Researcher: The target is the bacterial ribonuclease VapC: MTVAPTHLLDTSVYSQVLKPRPLPSVVRRWQQLGDDRLAISSICEAELLYGLALRGSERLYASYERALKDRLRMFAVDRAVAVAFAASKAAQREKGRMVADLDLLIAATAKAHGLVVATTNAKHFNLLEGLAVEDWSQ

The starting nanobody, numbered sequentially like the target: EVQLVESGGGLVQPGGSLRLSCVGSGRTFNKFAVGWYRQAPGQEPEFLARIRTSGVARYADSVKGRFTISRDLAKSTVYLQMDYLKPEDTAVYYCNALLFGLANDAWGQGTQVTVSS

Computed backbone of the complex, before any changes:
């Protein structure tokens, strides 16, 4: 039987796979959970691919293909995610907070699928109510 | 610490079949994707197939339809069934566990496959 994901990675964690010196805390937590417990949103994939496009490195893109492409379960921005995003964004605007739309979409994906956000930038997500967040920077 | 041991290589005639095994040690082997690569002398390793712990598989175009990767989590073993073998499949075959990133790969020592009449 397939194992269900428990964690949704944001880009700060997901990109560590491609770094020559990844944070030891990210490596440990990734290896502790295993690939099948980890997922990404299509937004996280888009952010990673945008970073690769800015760098323009054939070698880095080859590394992505070998180490990341098609590795983790990926959730699309569907209607459930759109509903969660709209509610979260409206709530943040009501409180006078400006959270980046891409972070809100990642958080909305986690909410829609009952996942814990794994990030090295926990402060980006800690302001979002009803979201389980783990700080993998430590 | 993950150690990988390949077996099942050998000499086979064109059109024949072989089944390679990759037995992993350590608890982390079962948590990660395991793939098969091959390397002919003087060349870079060529990706062949990868299987996730869920059983989802991916294949290189060069072997799609001829090679089948499978996994037995209870035995900590990943298999590569190779059918309709051709002389150009001659290489050392390695299994690889992707533990995190490319600097963290675990590799076996390889098993020789030779396809010749």
């Amino acid at each position: 039987m397939t194992v269900a994901p428990t964690h949704l990675l944001d880009t700060s964690v997901y990109s560590q796979v491609l770094k020559p010196r990844p944070l030891p805390s990210v490596v440990r937590r990734w290896q502790q959970l295993g690939d099948d417990r980890l997922a990404i949103s299509s937004i996280c994939e888009a952010e990673l691919l945008y970073g690769l496009a800015l760098r323009g490195s054939e070698r880095l893109y080859a590394s992505y293909e070998r180490a990341l492409k098609d590795r983790l379960r990926m959730f699309a921005v569907d209607r459930a995610v759109a509903v969660a995003f709209a509610a979260s964004k409206a709530a943040q605007r009501e409180k006078g907070r400006m959270v980046a739309d891409l972070d809100l979409l990642i958080a909305a994906t986690a909410k829609a699928h009952g996942l814990v956000v794994a990030t090295t930038n926990a402060k980006h997500f800690n302001l979002l109510e009803g979201l389980a967040v783990e700080d993998w920077s430590q | 610490e993950v150690q990988l041991v390949e077996s099942g290589g050998g000499l086979v005639q064109p059109g024949g079949s072989l089944r390679l095994s990759c037995v992993g040690s350590g608890r982390t082997f079962n948590k990660f994707a395991v793939g098969w690569y091959r390397q002919a002398p003087g060349q870079e390793p060529e990706f062949l197939a990868r299987i996730r712990t869920s059983g989802v598989a991916r294949y290189a175009d060069s072997v799609k339809g001829r090679f089948t990767i499978s996994r037995d989590l209870a035995k900590s073993t990943v298999y590569l069934q190779m059918d309709y073998l051709k002389p150009e499949d001659t290489a050392v075959y390695y299994c690889n566990a992707l533990l995190f990133g490319l600097a963290n790969d675990a590799w076996g020592q390889g098993t020789q496959v030779t396809v010749s009449s």

Modeller: All structures and binding changes here are computed predictions, not measurements.

Researcher: In the binder, Arg52 hydrogen-bonds to the target's Asp70 backbone and rests against Arg71, Leu98 contacts target Ala67 and Arg71, and Gly101 grazes target Val17. Is p.Arg52Lys/p.Leu98Asp/p.Gly101Phe favourable or unfavourable for binding?

Modeller: Unfavourable, in the prediction, so the starting design remains the baseline. No reliable pose emerges, leaving the new contacts unknown. Putting a charge in place of a packed leucine may be costly, but any of these mutations could be responsible.

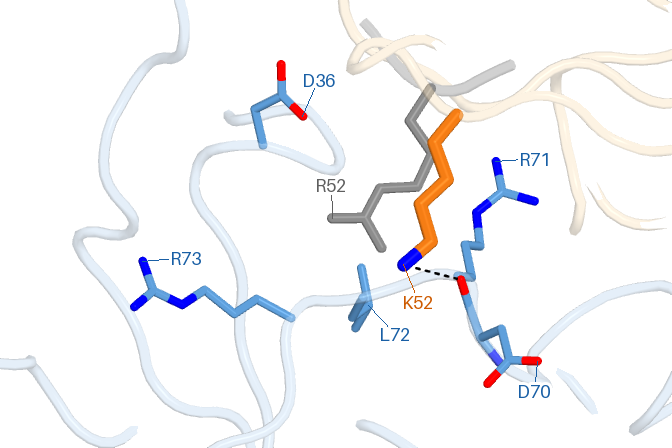
The p.Arg52Lys site, with the old side chain gray, the new one orange and target residues, including Asp70 and Arg71, blue. Only one of the repeated predictions is pictured each time, with dashes for its possible hydrogen bonds; only those that persist from model to model count as bonds in the text.

Researcher: Binder Ser54 only brushes target Asp36. With p.Ser54Asn, does the binder become less sticky?

Modeller: No, it is predicted to be about equally sticky, and serine stays. Asparagine makes the same glancing contact, which suggests that neither polar side chain contributes much at this edge of the interface.

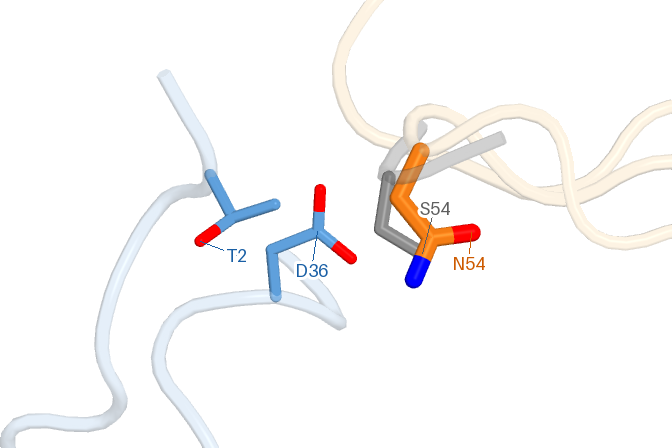
The p.Ser54Asn site with target Thr2 and Asp36.

Researcher: Binder Leu98 lies against target Ala67 and Arg71, and its backbone hydrogen-bonds to that arginine. What does p.Leu98Met do to affinity?

Modeller: Nothing meaningful; predicted affinity holds steady, and leucine stays. Methionine keeps the backbone bond and the Ala67 contact but loses the packing against Arg71. Another hydrophobic side chain of similar size seems to serve about as well.

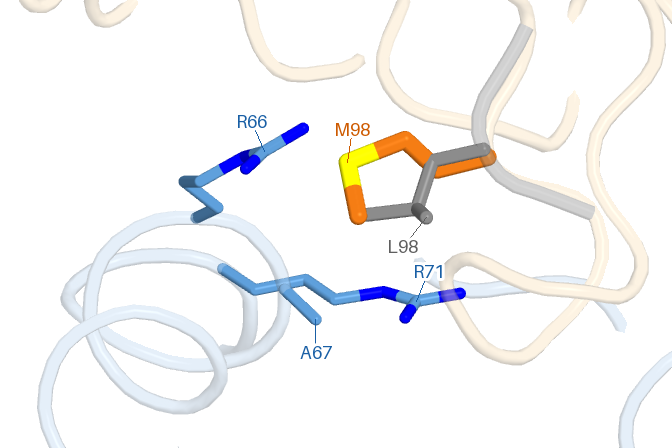
The p.Leu98Met site with target Arg66, Ala67 and Arg71.

Researcher: Phe32, in the binder's CDR1 loop, sits against target Gln31 and Gly34. Is p.Phe32Leu affinity-enhancing, affinity-reducing or affinity-neutral?

Modeller: Affinity-reducing, as modelled, so it is dropped. The complex cannot be placed with confidence. Glycine leaves the target's backbone exposed, and a flat ring may cover that surface better than a smaller, branched leucine.

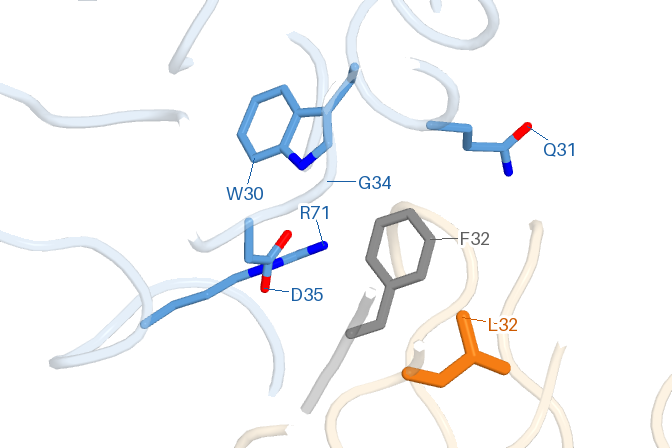
The p.Phe32Leu site with target Trp30, Gln31 and Gly34.

Researcher: Take binder Phe32 and Leu98 again, along with Arg50, which hydrogen-bonds to the target's Arg66 backbone. Claim: p.Phe32Tyr/p.Arg50Lys/p.Leu98Glu binds better than the baseline. Agree or disagree?

Modeller: Disagree; it is predicted to bind far worse, and the baseline stands. There is no dependable pose to inspect. An acid again replaces binder Leu98, and shielding its charge from water could be expensive despite the target arginines nearby. The added hydroxyl or the shorter lysine could also contribute.

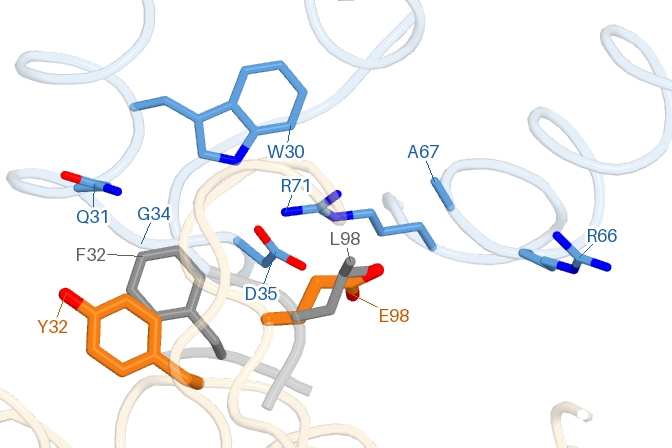
The p.Leu98Glu and p.Phe32Tyr sites with target Gln31, Gly34, Ala67 and Arg71.

Researcher: Binder Lys31 hydrogen-bonds to the target's Gln32 backbone, touches its Gly34 and pairs backbone to backbone with its Asp35. State whether p.Lys31Arg is favourable or unfavourable.

Modeller: Neither; the prediction looks neutral, so lysine stays. Arginine loses the bond to Gln32 while keeping the Gly34 contact and the Asp35 pairing. That side-chain hydrogen bond therefore appears dispensable when the rest is preserved.

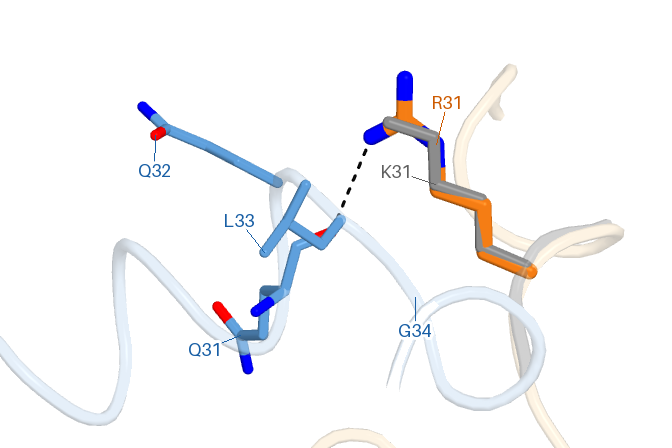
The p.Lys31Arg site with target Gln32 and Gly34.

Researcher: Phe100, in the binder's CDR3, nestles among target Gln16, Val17, Pro22, Val26, Val27 and Trp30, with its backbone bonded to target Arg71. Does p.Phe100Tyr make the binder less sticky?

Modeller: Yes, far less sticky by prediction, and phenylalanine stays. The variant has no trustworthy pose. Since tyrosine adds only a hydroxyl, the likely explanation is that this largely hydrophobic pocket lacks either room or a hydrogen-bonding partner for it.

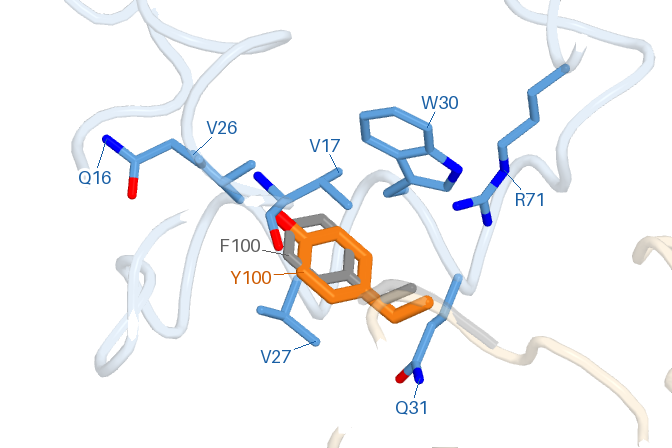
The p.Phe100Tyr site with target Gln16, Val17, Val26, Val27 and Trp30.

Researcher: In that same pocket, what does p.Phe100Leu do to affinity?

Modeller: It lowers predicted affinity sharply, so the baseline is unchanged. Again the binding pose is uncertain. Hydrophobicity alone seems insufficient: leucine probably cannot fill the space or match the broad, flat surface of the phenyl ring.

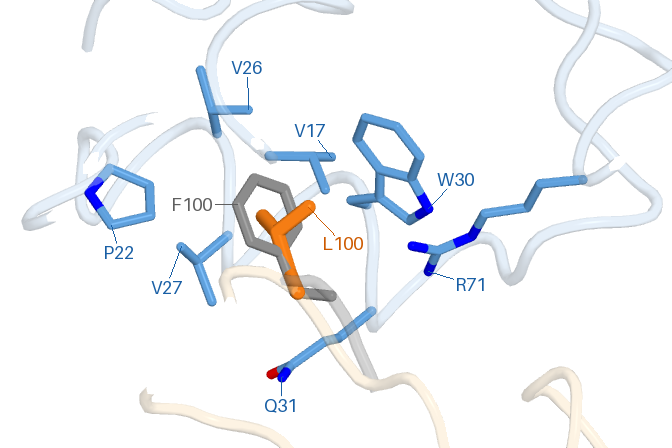
The p.Phe100Leu site with target Val17, Pro22, Val26, Val27 and Trp30.

Researcher: Binder Lys31 meets target Gln32, Gly34 and Asp35, binder Ala33 skims that aspartate, and binder Thr53 hydrogen-bonds to target Asp36. How would you categorise p.Lys31Asn/p.Ala33Lys/p.Thr53Ser?

Modeller: Affinity-reducing in the prediction, so it is not kept. Asn31 bonds to the target's Gln31 and Gln32 backbones and still touches Gly34, but loses the Asp35 pairing. Binder Lys33 grazes target Arg71, and Ser53 keeps the Asp36 bond. Binder Arg50 and Arg58 also lose their bonds to the target backbone. Those losses, or a lysine near a positive arginine, might explain the decline.

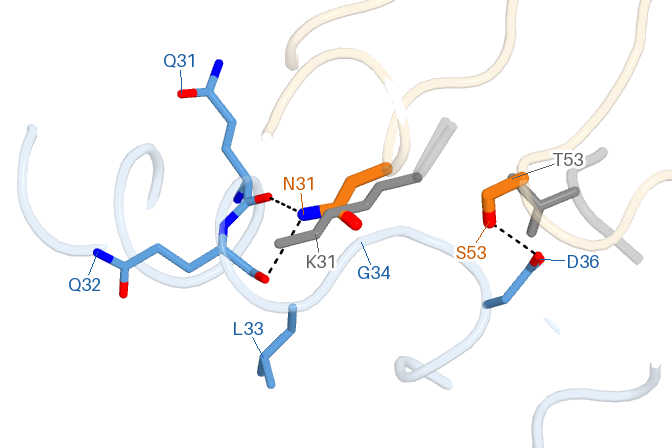
The p.Lys31Asn and p.Thr53Ser sites with target Gln31, Gln32, Gly34 and Asp36.

Researcher: Arg58, in the binder's CDR2, hydrogen-bonds to the target's Glu65 backbone. Claim: p.Arg58Tyr binds better than the baseline. Agree or disagree?

Modeller: Disagree; computed binding is about equal, and arginine stays. Tyrosine bonds to the backbone of target Lys69 instead. This looks like an even trade, with no apparent need for a positive charge here.

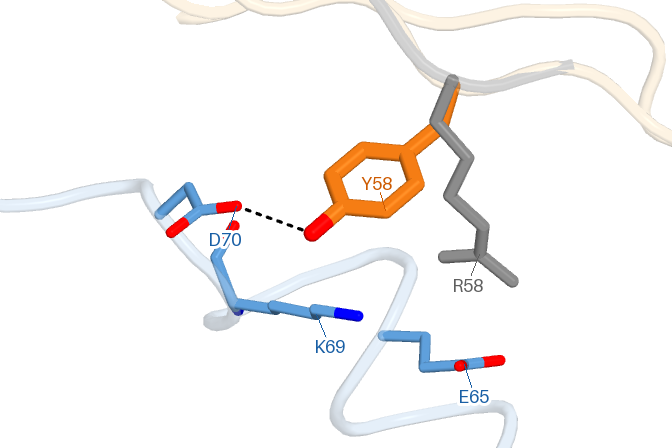
The p.Arg58Tyr site, with the old binder laid onto the new pose, beside target Glu65, Lys69 and Asp70.

Researcher: Now that mutation comes with changes to the binder's pocket-filling Phe100 and to Gly101, which skims target Val17. Is p.Arg58Tyr/p.Phe100Ile/p.Gly101Asn favourable or unfavourable?

Modeller: Unfavourable, as modelled, and the baseline holds. Ile100 touches target Val27, Trp30 and Gln31, but loses Gln16, Val17, Pro22, Val26 and the backbone bond to Arg71. Binder Tyr58 meets target Asp70, Asn101 brushes target Pro22, and Leu98 leaves target Ala67. New hydrogen bonds from binder Lys31, Ala33 and Tyr37 do not rescue the variant. An underfilled pocket is plausible, though that mutation is not isolated here.

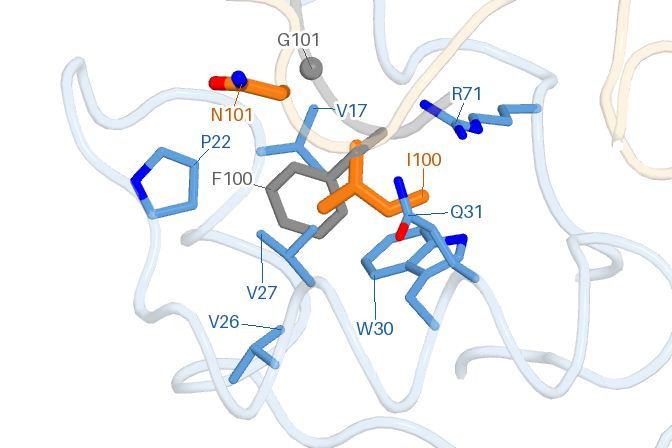
The p.Phe100Ile and p.Gly101Asn sites with target Val17, Pro22, Val27 and Trp30.

Researcher: Binder Ala33, in CDR1, scarcely reaches target Asp35. With p.Ala33Pro, does the binder become less sticky?

Modeller: No, it is predicted to become stickier, and this variant becomes the baseline. Proline packs against target Arg71. Its ring offers more nonpolar surface without adding charge, and its restricted backbone may also steady the loop.

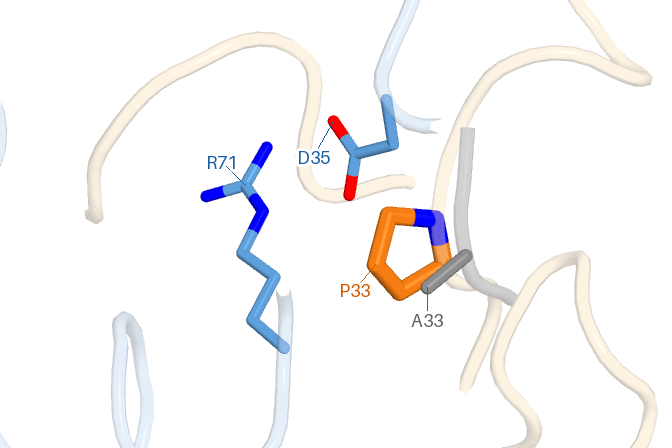
The p.Ala33Pro site with target Asp35 and Arg71.

Researcher: Binder Arg52 now rests against target Asp70 and Arg71 while bonding to the Asp70 backbone. Binder Leu98 contacts target Ala67 and Arg71, and Ala103 grazes target Pro20. What does p.Arg52Lys/p.Leu98Asn/p.Ala103Thr do to affinity?

Modeller: It lowers predicted affinity and is dropped. Lys52 preserves the arginine's contacts. Asn98 keeps its backbone bond and adds a side-chain bond to target Arg71, but loses the packing, while Thr103 makes no consistent contact. Binder Leu102 shifts from target Arg66 and Ala67 to Leu18. The new polar bond may not repay the lost packing, although the mutations' effects cannot be separated.

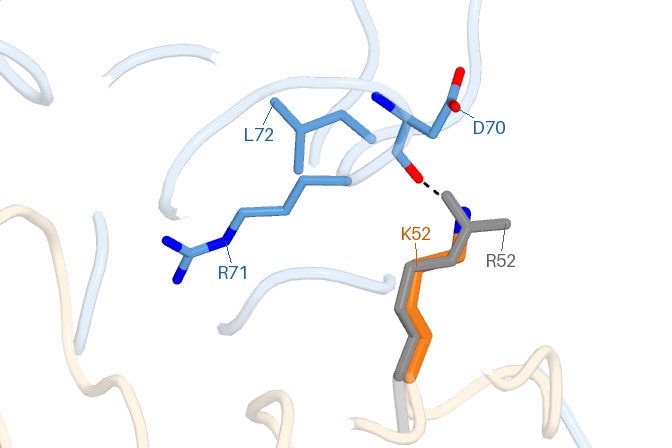
The p.Arg52Lys site with target Asp70, Arg71 and Leu72.

Researcher: Binder Thr53 bonds to target Asp36, the binder's Leu99 backbone bonds to target Gln31, and binder Asn104 lightly touches target Pro22 and Val27. Categorise p.Thr53Ser/p.Leu99Pro/p.Asn104Leu.

Modeller: Affinity-enhancing by prediction, and all three mutations enter the baseline. Ser53 and Pro99 keep those hydrogen bonds, while Leu104 settles against target Val27. Binder Ala103 gains packing with target Pro20, and binder Asp105 forms a salt bridge with target Arg66, as in the starting design. Binder Phe32, Arg52 and Leu98 lose packing with target Gly34, Asp70 and Ala67, respectively. Leucine may extend the hydrophobic patch while proline stiffens CDR3, but no single mutation can be credited.

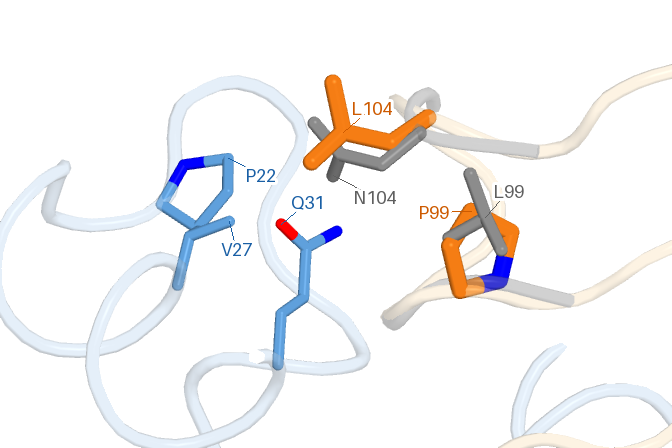
The p.Leu99Pro and p.Asn104Leu sites with target Pro22, Val27 and Gln31.

Researcher: Consider that salt bridge from binder Asp105 to target Arg66. Claim: p.Asp105Glu binds better than the baseline. Agree or disagree?

Modeller: Agree, it is predicted to bind better, and glutamate is carried forward. It forms the same salt bridge, so the contacts alone do not explain the gain. The extra methylene may let the acid reach the arginine with less strain.

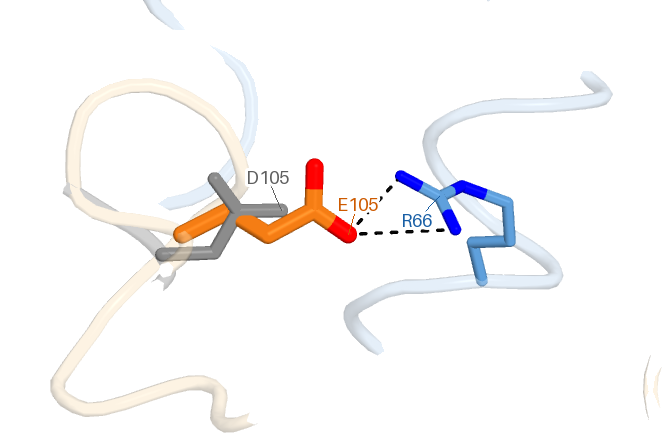
The p.Asp105Glu site with target Arg66.

Researcher: Binder Leu98 now has only its backbone bond to target Arg71. Is p.Leu98Phe favourable or unfavourable?

Modeller: Neither; it is predicted to be neutral, so leucine stays. Phenylalanine keeps the bond and lies against target Arg66 and Ala67. Binder Leu102 gains a backbone bond with target Val17 and packing with Leu18, but binder Ala103 moves from target Pro20 to Pro22, and Leu104 loses target Val27. The gains and losses along the loop may cancel.

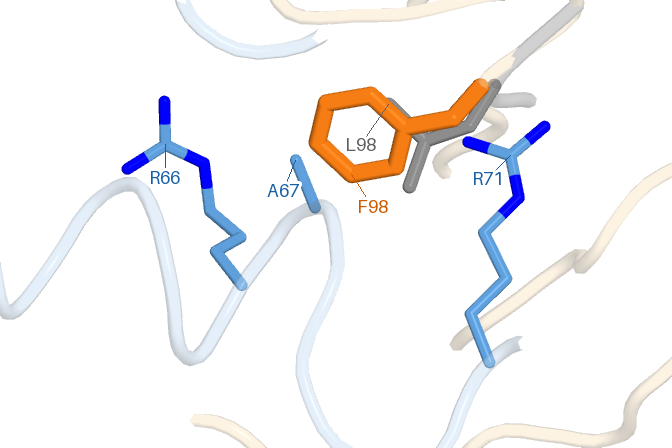
The p.Leu98Phe site with target Arg66, Ala67 and Arg71.

Researcher: Which design comes out best overall?

Modeller: The one carrying p.Ala33Pro/p.Thr53Ser/p.Leu99Pro/p.Asn104Leu/p.Asp105Glu. It is predicted to bind far better than the start, with a confidently modelled interface.

Its sequence: EVQLVESGGGLVQPGGSLRLSCVGSGRTFNKFPVGWYRQAPGQEPEFLARIRSSGVARYADSVKGRFTISRDLAKSTVYLQMDYLKPEDTAVYYCNALPFGLALEAWGQGTQVTVSS

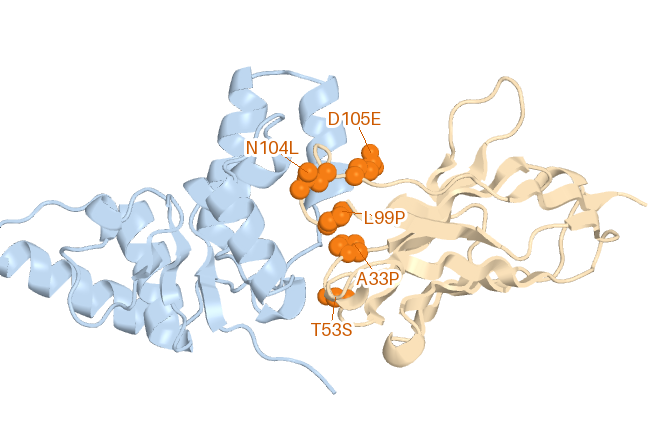
The whole final complex, with the target pale blue, the binder pale orange and side chains that differ from the start as orange spheres.

Researcher: What does this target want from a binder?

Modeller: The predictions favour phenylalanine at binder position 100, in the pocket around target Val17, Val26, Val27 and Trp30. They favour nonpolar neighbours in CDR3: Leu102 against target Ser63, Arg66 and Ala67, Ala103 against target Pro20, and Leu104 against target Val27. At binder position 105, glutamate is preferred to aspartate opposite target Arg66.

Target Arg71 is another focus, with binder Pro33 and Arg52 against it and the backbones of binder Leu98 and Phe100 bonded to it. Binder Lys31 pairs with the target's Asp35 backbone, and a small hydroxyl side chain at position 53 reaches target Asp36. Binder position 98 accepts leucine, methionine or phenylalanine, while positions 54 and 58 tolerate the single changes tried.

The predictions argue against tyrosine or a smaller aliphatic residue at binder position 100, and against leucine at 32. Acidic or polar residues at 98 also look unpromising, although that evidence comes only from variants with several mutations.